# A nanobody against a HicA family toxin

An arginine on a helix of the target, a bacterial addiction module toxin of the HicA family, is held by two acidic side chains and a backbone hydrogen bond from the starting nanobody. Beside it, the nanobody's CDR3 loop stretches from the helix to a neighbouring strand, where CDR2 also makes contact.

Target: MKFRQVIEILNEYNITFLRNGKGSHKIYEGTHSGRTWMVVLSYDQLGDDAPKGTLDSIKRQSGIPKRRFRQ

Starting nanobody: QVQLQESGGGLVQAGGSLRLTCALSERSSSIKEMGWFRQPPGKEREFVASLNWNSGRTHYTDSVKGRFTISRDNAENTLYLQMNSLKTEDTAVYYCAADRITSPMSDKDVEYWGQGTQVTVSS

Computed backbone of the complex, before any changes:
């Protein structure tokens, strides 16, 4: 799954770009399901593949149902 | 098809003002972020400002903060860049940019580009 696809899913759940963090970190934040979620992404280009371990972390950080990330 | 058309460029003396306009001509697009980039003579294209189309959240490069204002007109699908207190280093071709996601806009990842409009600031 590409990072562009990951961000499309985040945006569906109202999690949008907030600011840059340290290094290559990009801070995404938003509210869904009665909570505020913060997702930290690290990528160079939107066309890069998100590694499996990174995707697993994003699923936890975002509170998005894991089945939404199935292609 | 998403098309971006810039206008409002020209020649202006230092200390002057210009307003750039970008018309978004689209019928089925879900554009979520728009912005402005510029390419100074002999340099790479660089980020200037961006706007989240729904929330209105903005980001600016440091060199333009307090001088440039990005804004929009929902009724006309139009993006603006108000440029005040112009300096000779603001001389560049200015490009409108758009994307269907919200992300930090970067030259290598922007989905849609305009043709550009020349801004020349004379001393």
């Amino acid at each position: 799954m590409k990072f562009r696809q990951v961000i499309e899913i985040l945006n569906e759940y109202n999690i949008t770009f907030l600011r840059n963090g340290k290094g290559s970190h990009k801070i995404y934040e938003g509210t869904h399901s009665g909570r505020t979620w913060m997702v930290v992404l690290s990528y160079d280009q939107l066309g890069d593949d998100a590694p499996k371990g990174t995707l697993d972390s994003i699923k936890r950080q975002s509170g998005i149902p894991k089945r939404r990330f199935r292609q | 098809q998403v098309q971006l058309q810039e206008s409002g460029g020209g020649l202006v003396q230092a200390g002057g003002s210009l307003r750039l306009t970008c018309a978004l001509s689209e019928r089925s697009s879900s554009i979520k972020e728009m912005g402005w980039f510029r390419q100074p003579p002999g340099k790479e294209r660089e980020f200037v400002a961006s706007l989240n189309w729904n929330s209105g959240r903005t980001h600016y490069t440091d060199s333009v903060k307090g001088r440039f204002t990005i804004s929009r007109d929902n009724a006309e699908n139009t993006l603006y860049l108000q440029m005040n207190s112009l300096k000779t280093e603001d001389t560049a071709v200015y490009y409108c940019a758009a994307d269907r996601i919200t992300s930090p806009m970067s030259d290598k990842d922007v989905e849609y580009w305009g043709q550009g409009t020349q801004v020349t600031v004379s001393s």

Every structure and effect on binding here is a computed estimate, and none has been measured. Numbering runs sequentially along each chain, without an antibody scheme. Each mutant is made from the incumbent, the best design so far, and compared with it.

## CDR3 across the helix and strand

The binder bearing valine in place of both Ile101 and Pro104 is predicted to underperform the incumbent. Ile101 packs against the target's Arg4, Ile7, Glu8 and Leu46, and Pro104 against its Phe17 and Lys26. The mutant cannot be placed reliably on the target, so its new contacts are unknown, and either mutation could be responsible.

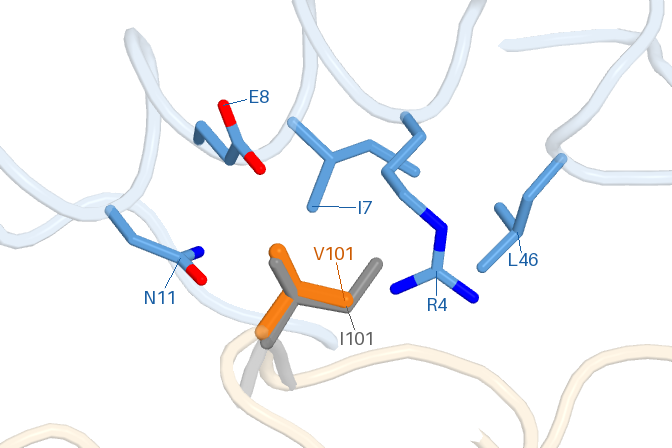
Valine in place of Ile101 near Arg4, Ile7, Glu8 and Leu46, with the old side chain gray, the new one orange and target residues blue. These views use one predicted model apiece and draw its polar contacts as dashes; only those that persist from model to model count as bonds in the text.

When alanine is modelled in place of Lys108, the complex is destabilized. The lysine rests against the target's Gln45. Alanine probably falls short of it, though no dependable pose emerges to confirm this.

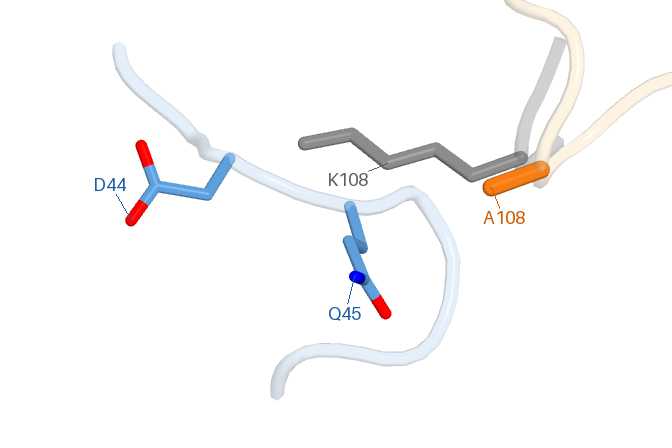
Alanine in place of Lys108, with the target's Asp44 and Gln45.

For valine in place of Ser103, the prediction is reduced binding. The serine only brushes the target's Ile7, Phe17, Tyr28, Tyr43 and Leu46. Such greasy surroundings might seem to invite valine, but the mutant's position becomes uncertain, suggesting little room for a branched side chain.

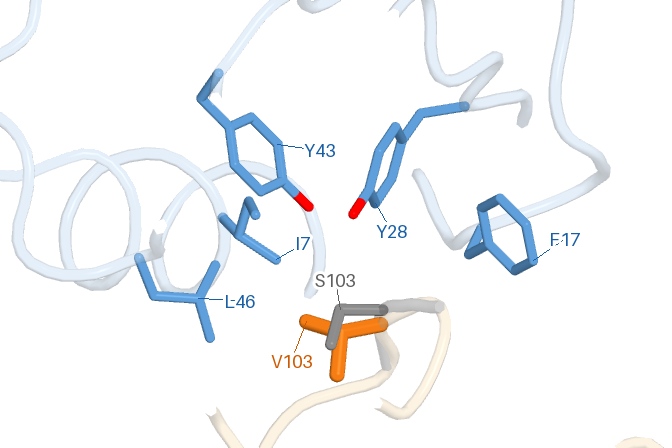
Valine in place of Ser103, among the target's Ile7, Phe17, Tyr28, Tyr43 and Leu46.

With leucine in place of Ser103 and valine in place of Pro104, the nanobody is expected to bind far more loosely. No convincing arrangement replaces the light serine contacts and the proline's packing. Crowding at 103 would fit the previous mutant, but the two mutations cannot be separated.

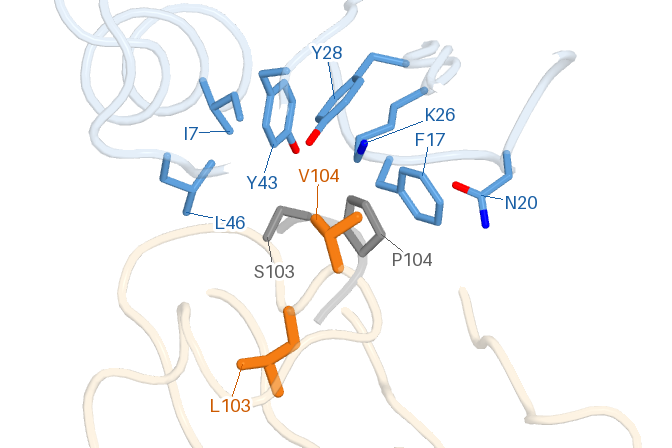
Leucine in place of Ser103 and valine in place of Pro104, near the target's Ile7, Phe17, Lys26 and Tyr28.

Given methionine in place of Ile101, predicted binding deteriorates sharply, and the model settles on no clear complex. Both residues are hydrophobic, so isoleucine's compact, branched shape may be what suits the target surface between Arg4, Ile7 and Glu8.

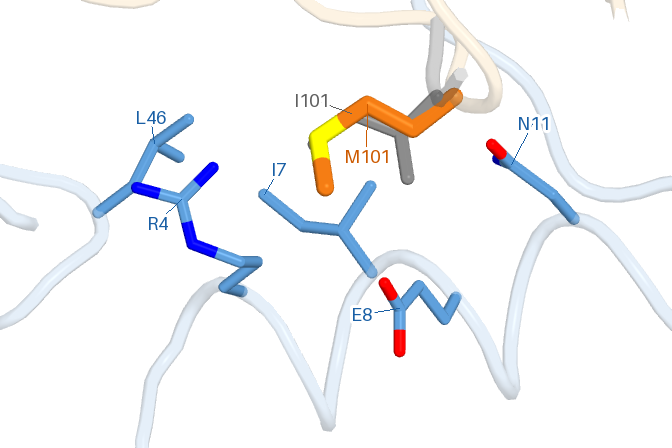
Methionine in place of Ile101, with the target's Arg4, Ile7, Glu8 and Leu46.

The binder carrying asparagine in place of Asp109 falls behind the incumbent in the prediction. Asp109 packs on the target's Gln45 and Leu46, hydrogen bonds to the Leu46 backbone, and uses its own backbone to bond to Arg4. Asparagine is similar in size yet yields no trustworthy pose, which hints that the carboxylate matters.

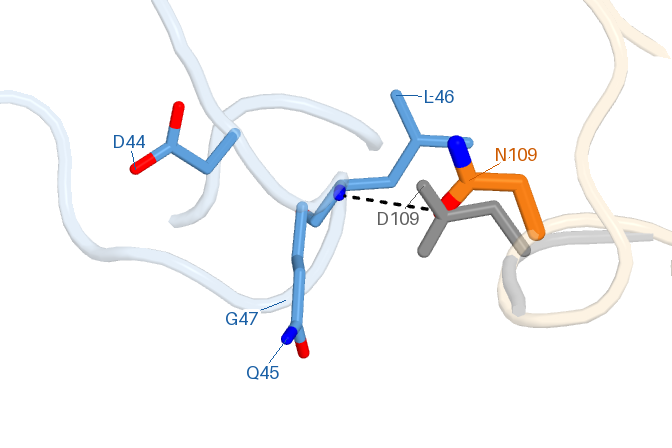
Asparagine in place of Asp109, beside the target loop from Asp44 to Gly47.

Modelling tryptophan in place of Thr102 with isoleucine in place of Pro104 greatly destabilizes the complex. Thr102 hydrogen bonds to the target's Asn11 through both backbone and side chain, packs on Thr16 and bonds to the Phe17 backbone. Both replacements add bulk and may crowd the strand, but the mutant's contacts are unresolved.

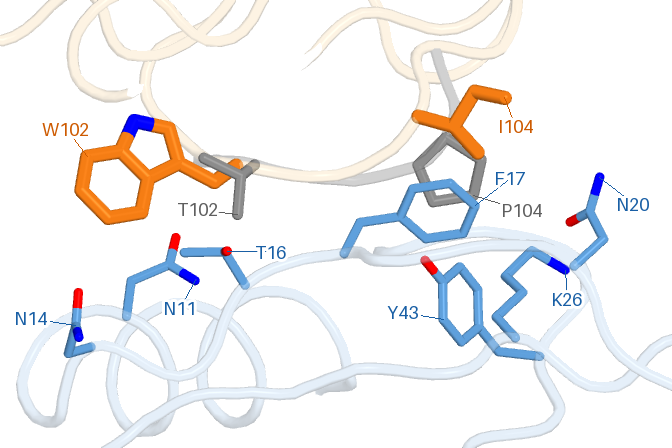
Tryptophan in place of Thr102 and isoleucine in place of Pro104, near the target's Asn11, Thr16, Phe17 and Lys26.

## Around the target's strand, helix and loop

Aspartate in place of His59, together with serine in place of Asp109, is predicted to reduce binding severely. His59, in CDR2, packs on the target's Phe17 and hydrogen bonds to the Leu18 backbone, while Asp109 holds the loop around Leu46. Two separate footholds change at once, and with no secure placement neither can be singled out.

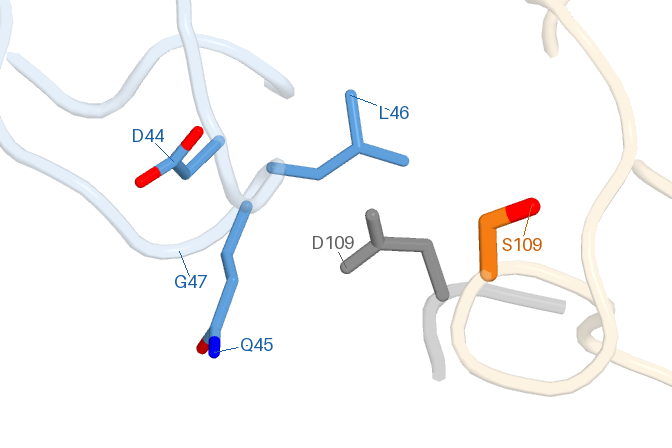
Serine in place of Asp109, beside the target's Asp44, Gln45, Leu46 and Gly47.

With isoleucine alone in place of Pro104, the nanobody is expected to bind more loosely. Its pose is uncertain, perhaps because a branched residue fits poorly where proline meets the target's Phe17 and Lys26. The loss is smaller than when Trp102 accompanies it, suggesting that the tryptophan does harm of its own.

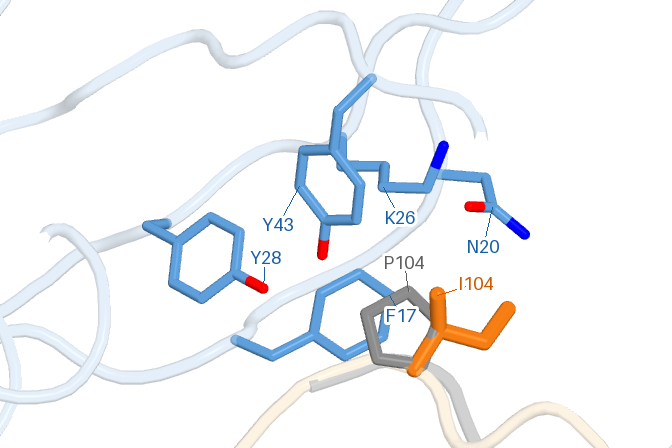
Isoleucine in place of Pro104, with the target's Phe17, Lys26, Tyr28 and Tyr43.

For valine in place of Lys32, in CDR1, computed binding deteriorates. The lysine merely grazes the target's Asn11, and the mutant has no well-defined pose, so the contacts do not explain the loss.

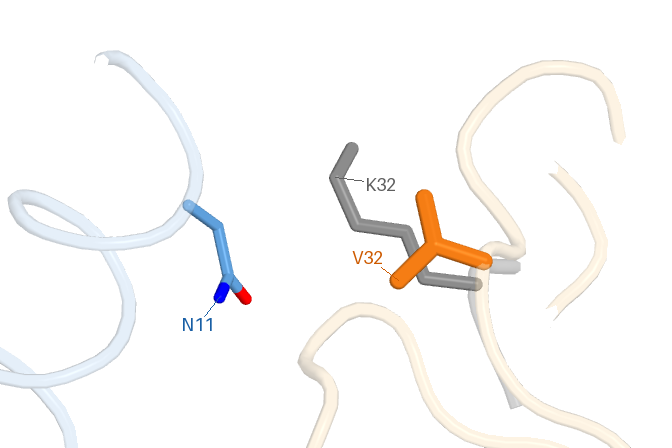
Valine in place of Lys32, near the target's Asn11.

The binder bearing tyrosine in place of Asn52 is predicted to do far worse than the incumbent. This CDR2 asparagine hardly reaches the target's Thr16. A large ring might obstruct the approach to the strand, although the modelled complex is too uncertain to show a clash.

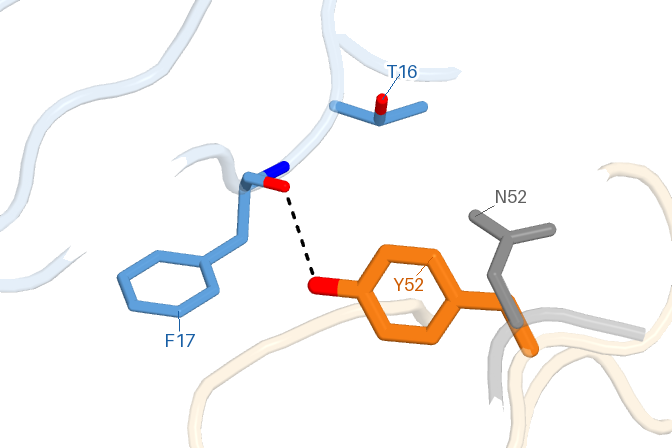
Tyrosine in place of Asn52, near the target's Thr16 and Phe17.

When valine is modelled in place of His59, the complex is strongly destabilized and loses any clear arrangement. Valine offers neither a ring to lay against the target's Phe17 nor a side-chain hydrogen bond for the Leu18 backbone. Histidine's combination of the two is plausibly what this spot needs.

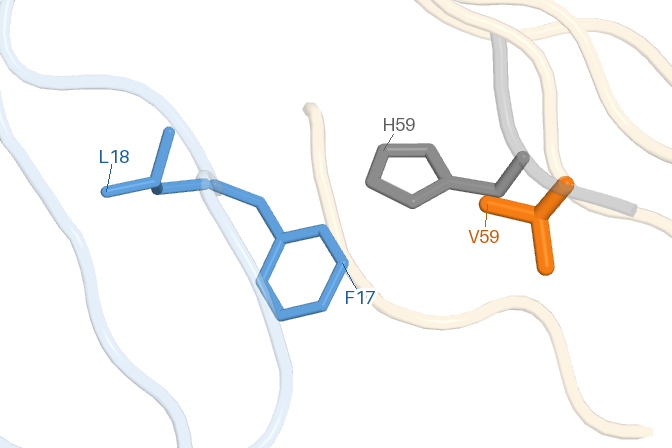
Valine in place of His59, with the target's Phe17 and Leu18.

For aspartate in place of Pro104 with glutamate in place of Asp109, the forecast is reduced binding. Asp104 keeps the packing on the target's Phe17 and Lys26, and adds a salt bridge to Lys26 and a hydrogen bond to Tyr43. Glu109 retains its Leu46 contacts but loses Arg4 and Gln45. Elsewhere, the binder's Ile101 leaves Leu46 and Thr102 loses its bond to Phe17. The new polar contacts apparently fail to pay for the rearrangement, whichever mutation causes it.

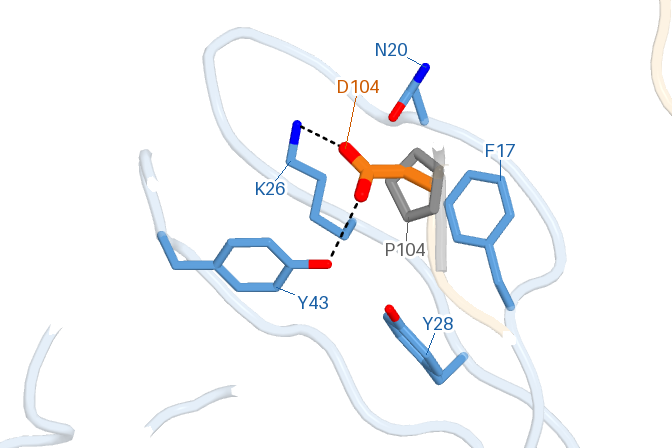
Aspartate in place of Pro104, with the target's Phe17, Lys26 and Tyr43.

## CDR3 and CDR2 beside Thr16 and Phe17

With isoleucine in place of Thr102, the nanobody is expected to bind more tightly, and this mutant becomes the incumbent. Ile102 keeps the backbone hydrogen bond to the target's Asn11 and the packing on Thr16, but gives up the threonine's other bonds to Asn11 and Phe17. The binder's Ser103 now packs on Ile7, while Ile101 loses Leu46. Isoleucine preserves threonine's branching, and a hydrophobic fit of modest size seems worth more here than a hydroxyl, which must shed water to bind.

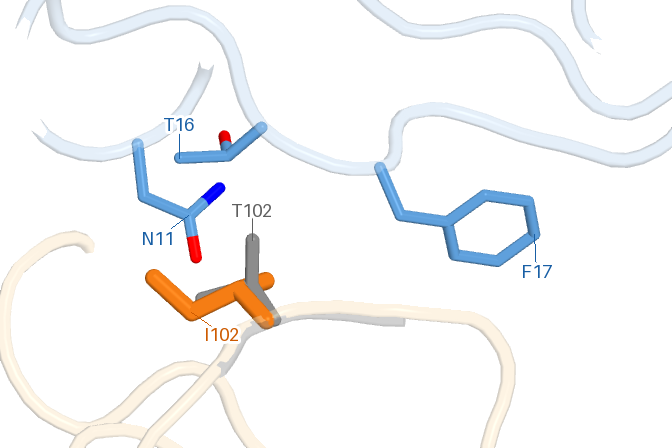
Isoleucine in place of Thr102, with the target's Asn11, Thr16 and Phe17.

Given tryptophan in place of Ile101 and asparagine in place of Ile102, predicted binding deteriorates drastically. The two isoleucines cover the target's Arg4, Ile7, Glu8 and Thr16, and without them no credible pose is found. Excess bulk at 101, polarity at 102, or both may be the cause.

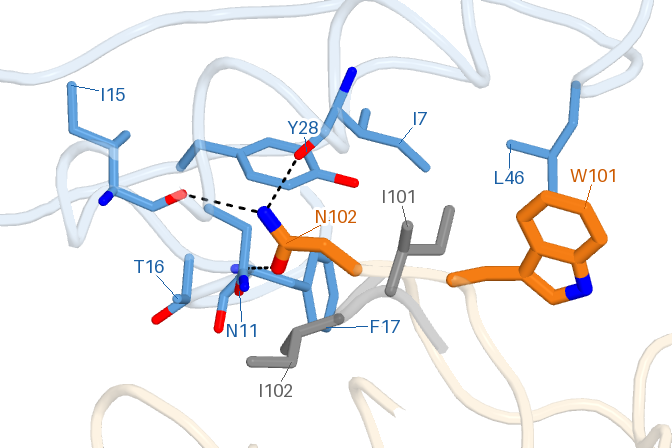
Tryptophan in place of Ile101 and asparagine in place of Ile102, near the target's Ile7, Asn11, Thr16 and Phe17.

The binder bearing glycine in place of both Arg57 and Pro104 is predicted to outperform the incumbent and takes over from it. Arg57, in CDR2, hydrogen bonds to the target's Phe17 backbone and packs on Leu18, whereas Gly57 makes no lasting contact. Gly104 trades the proline's packing on Phe17 and Lys26 for a faint touch on Phe17. Lost contacts do not explain a gain. The glycines may let the loops settle more comfortably, but neither is tested alone.

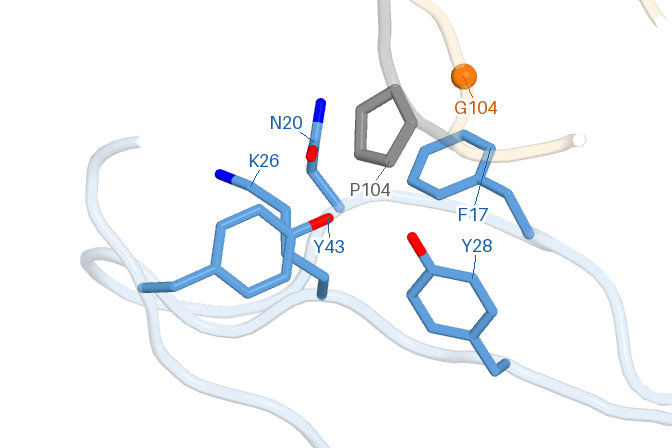
Glycine in place of Pro104, with the target's Phe17, Lys26, Tyr28 and Tyr43.

## What the target wants

The best design carries Gly57, Ile102 and Gly104. It is predicted to bind far better than the starting nanobody, with moderate confidence in the modelled interface.

Final nanobody: QVQLQESGGGLVQAGGSLRLTCALSERSSSIKEMGWFRQPPGKEREFVASLNWNSGGTHYTDSVKGRFTISRDNAENTLYLQMNSLKTEDTAVYYCAADRIISGMSDKDVEYWGQGTQVTVSS

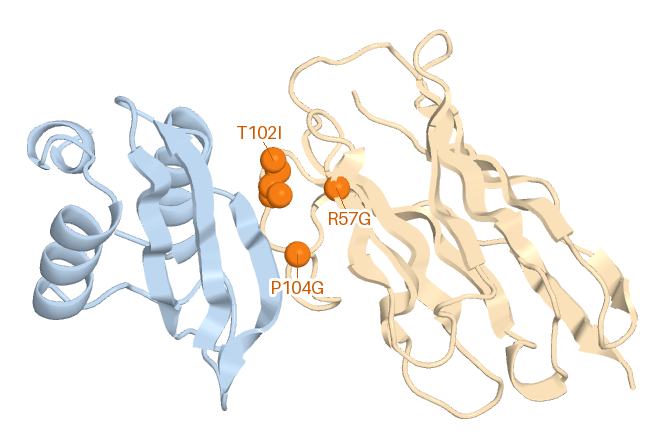
The whole final complex, with the target pale blue, the binder pale orange and side chains that differ from the start as orange spheres.

The predictions favor isoleucines at binder positions 101 and 102, the first against the target's Arg4, Ile7 and Glu8, the second against Thr16 with its backbone bonded to Asn11. They favor a small serine at 103 beside Ile7, aspartate at 109 for the Gln45 and Leu46 loop, and histidine at 59 for Phe17 and the Leu18 backbone. The binder's Asp99 and Glu111 form salt bridges with Arg4, though neither is varied.

They also favor keeping Lys32, Asn52 and Lys108, and using glycines at 57 and 104 as a pair. They argue against methionine at 101, branched side chains at 103 or 104, and large rings at 52 or 102. In these models, a lightly touching residue does not guarantee spare room, and a new salt bridge does not guarantee a better complex.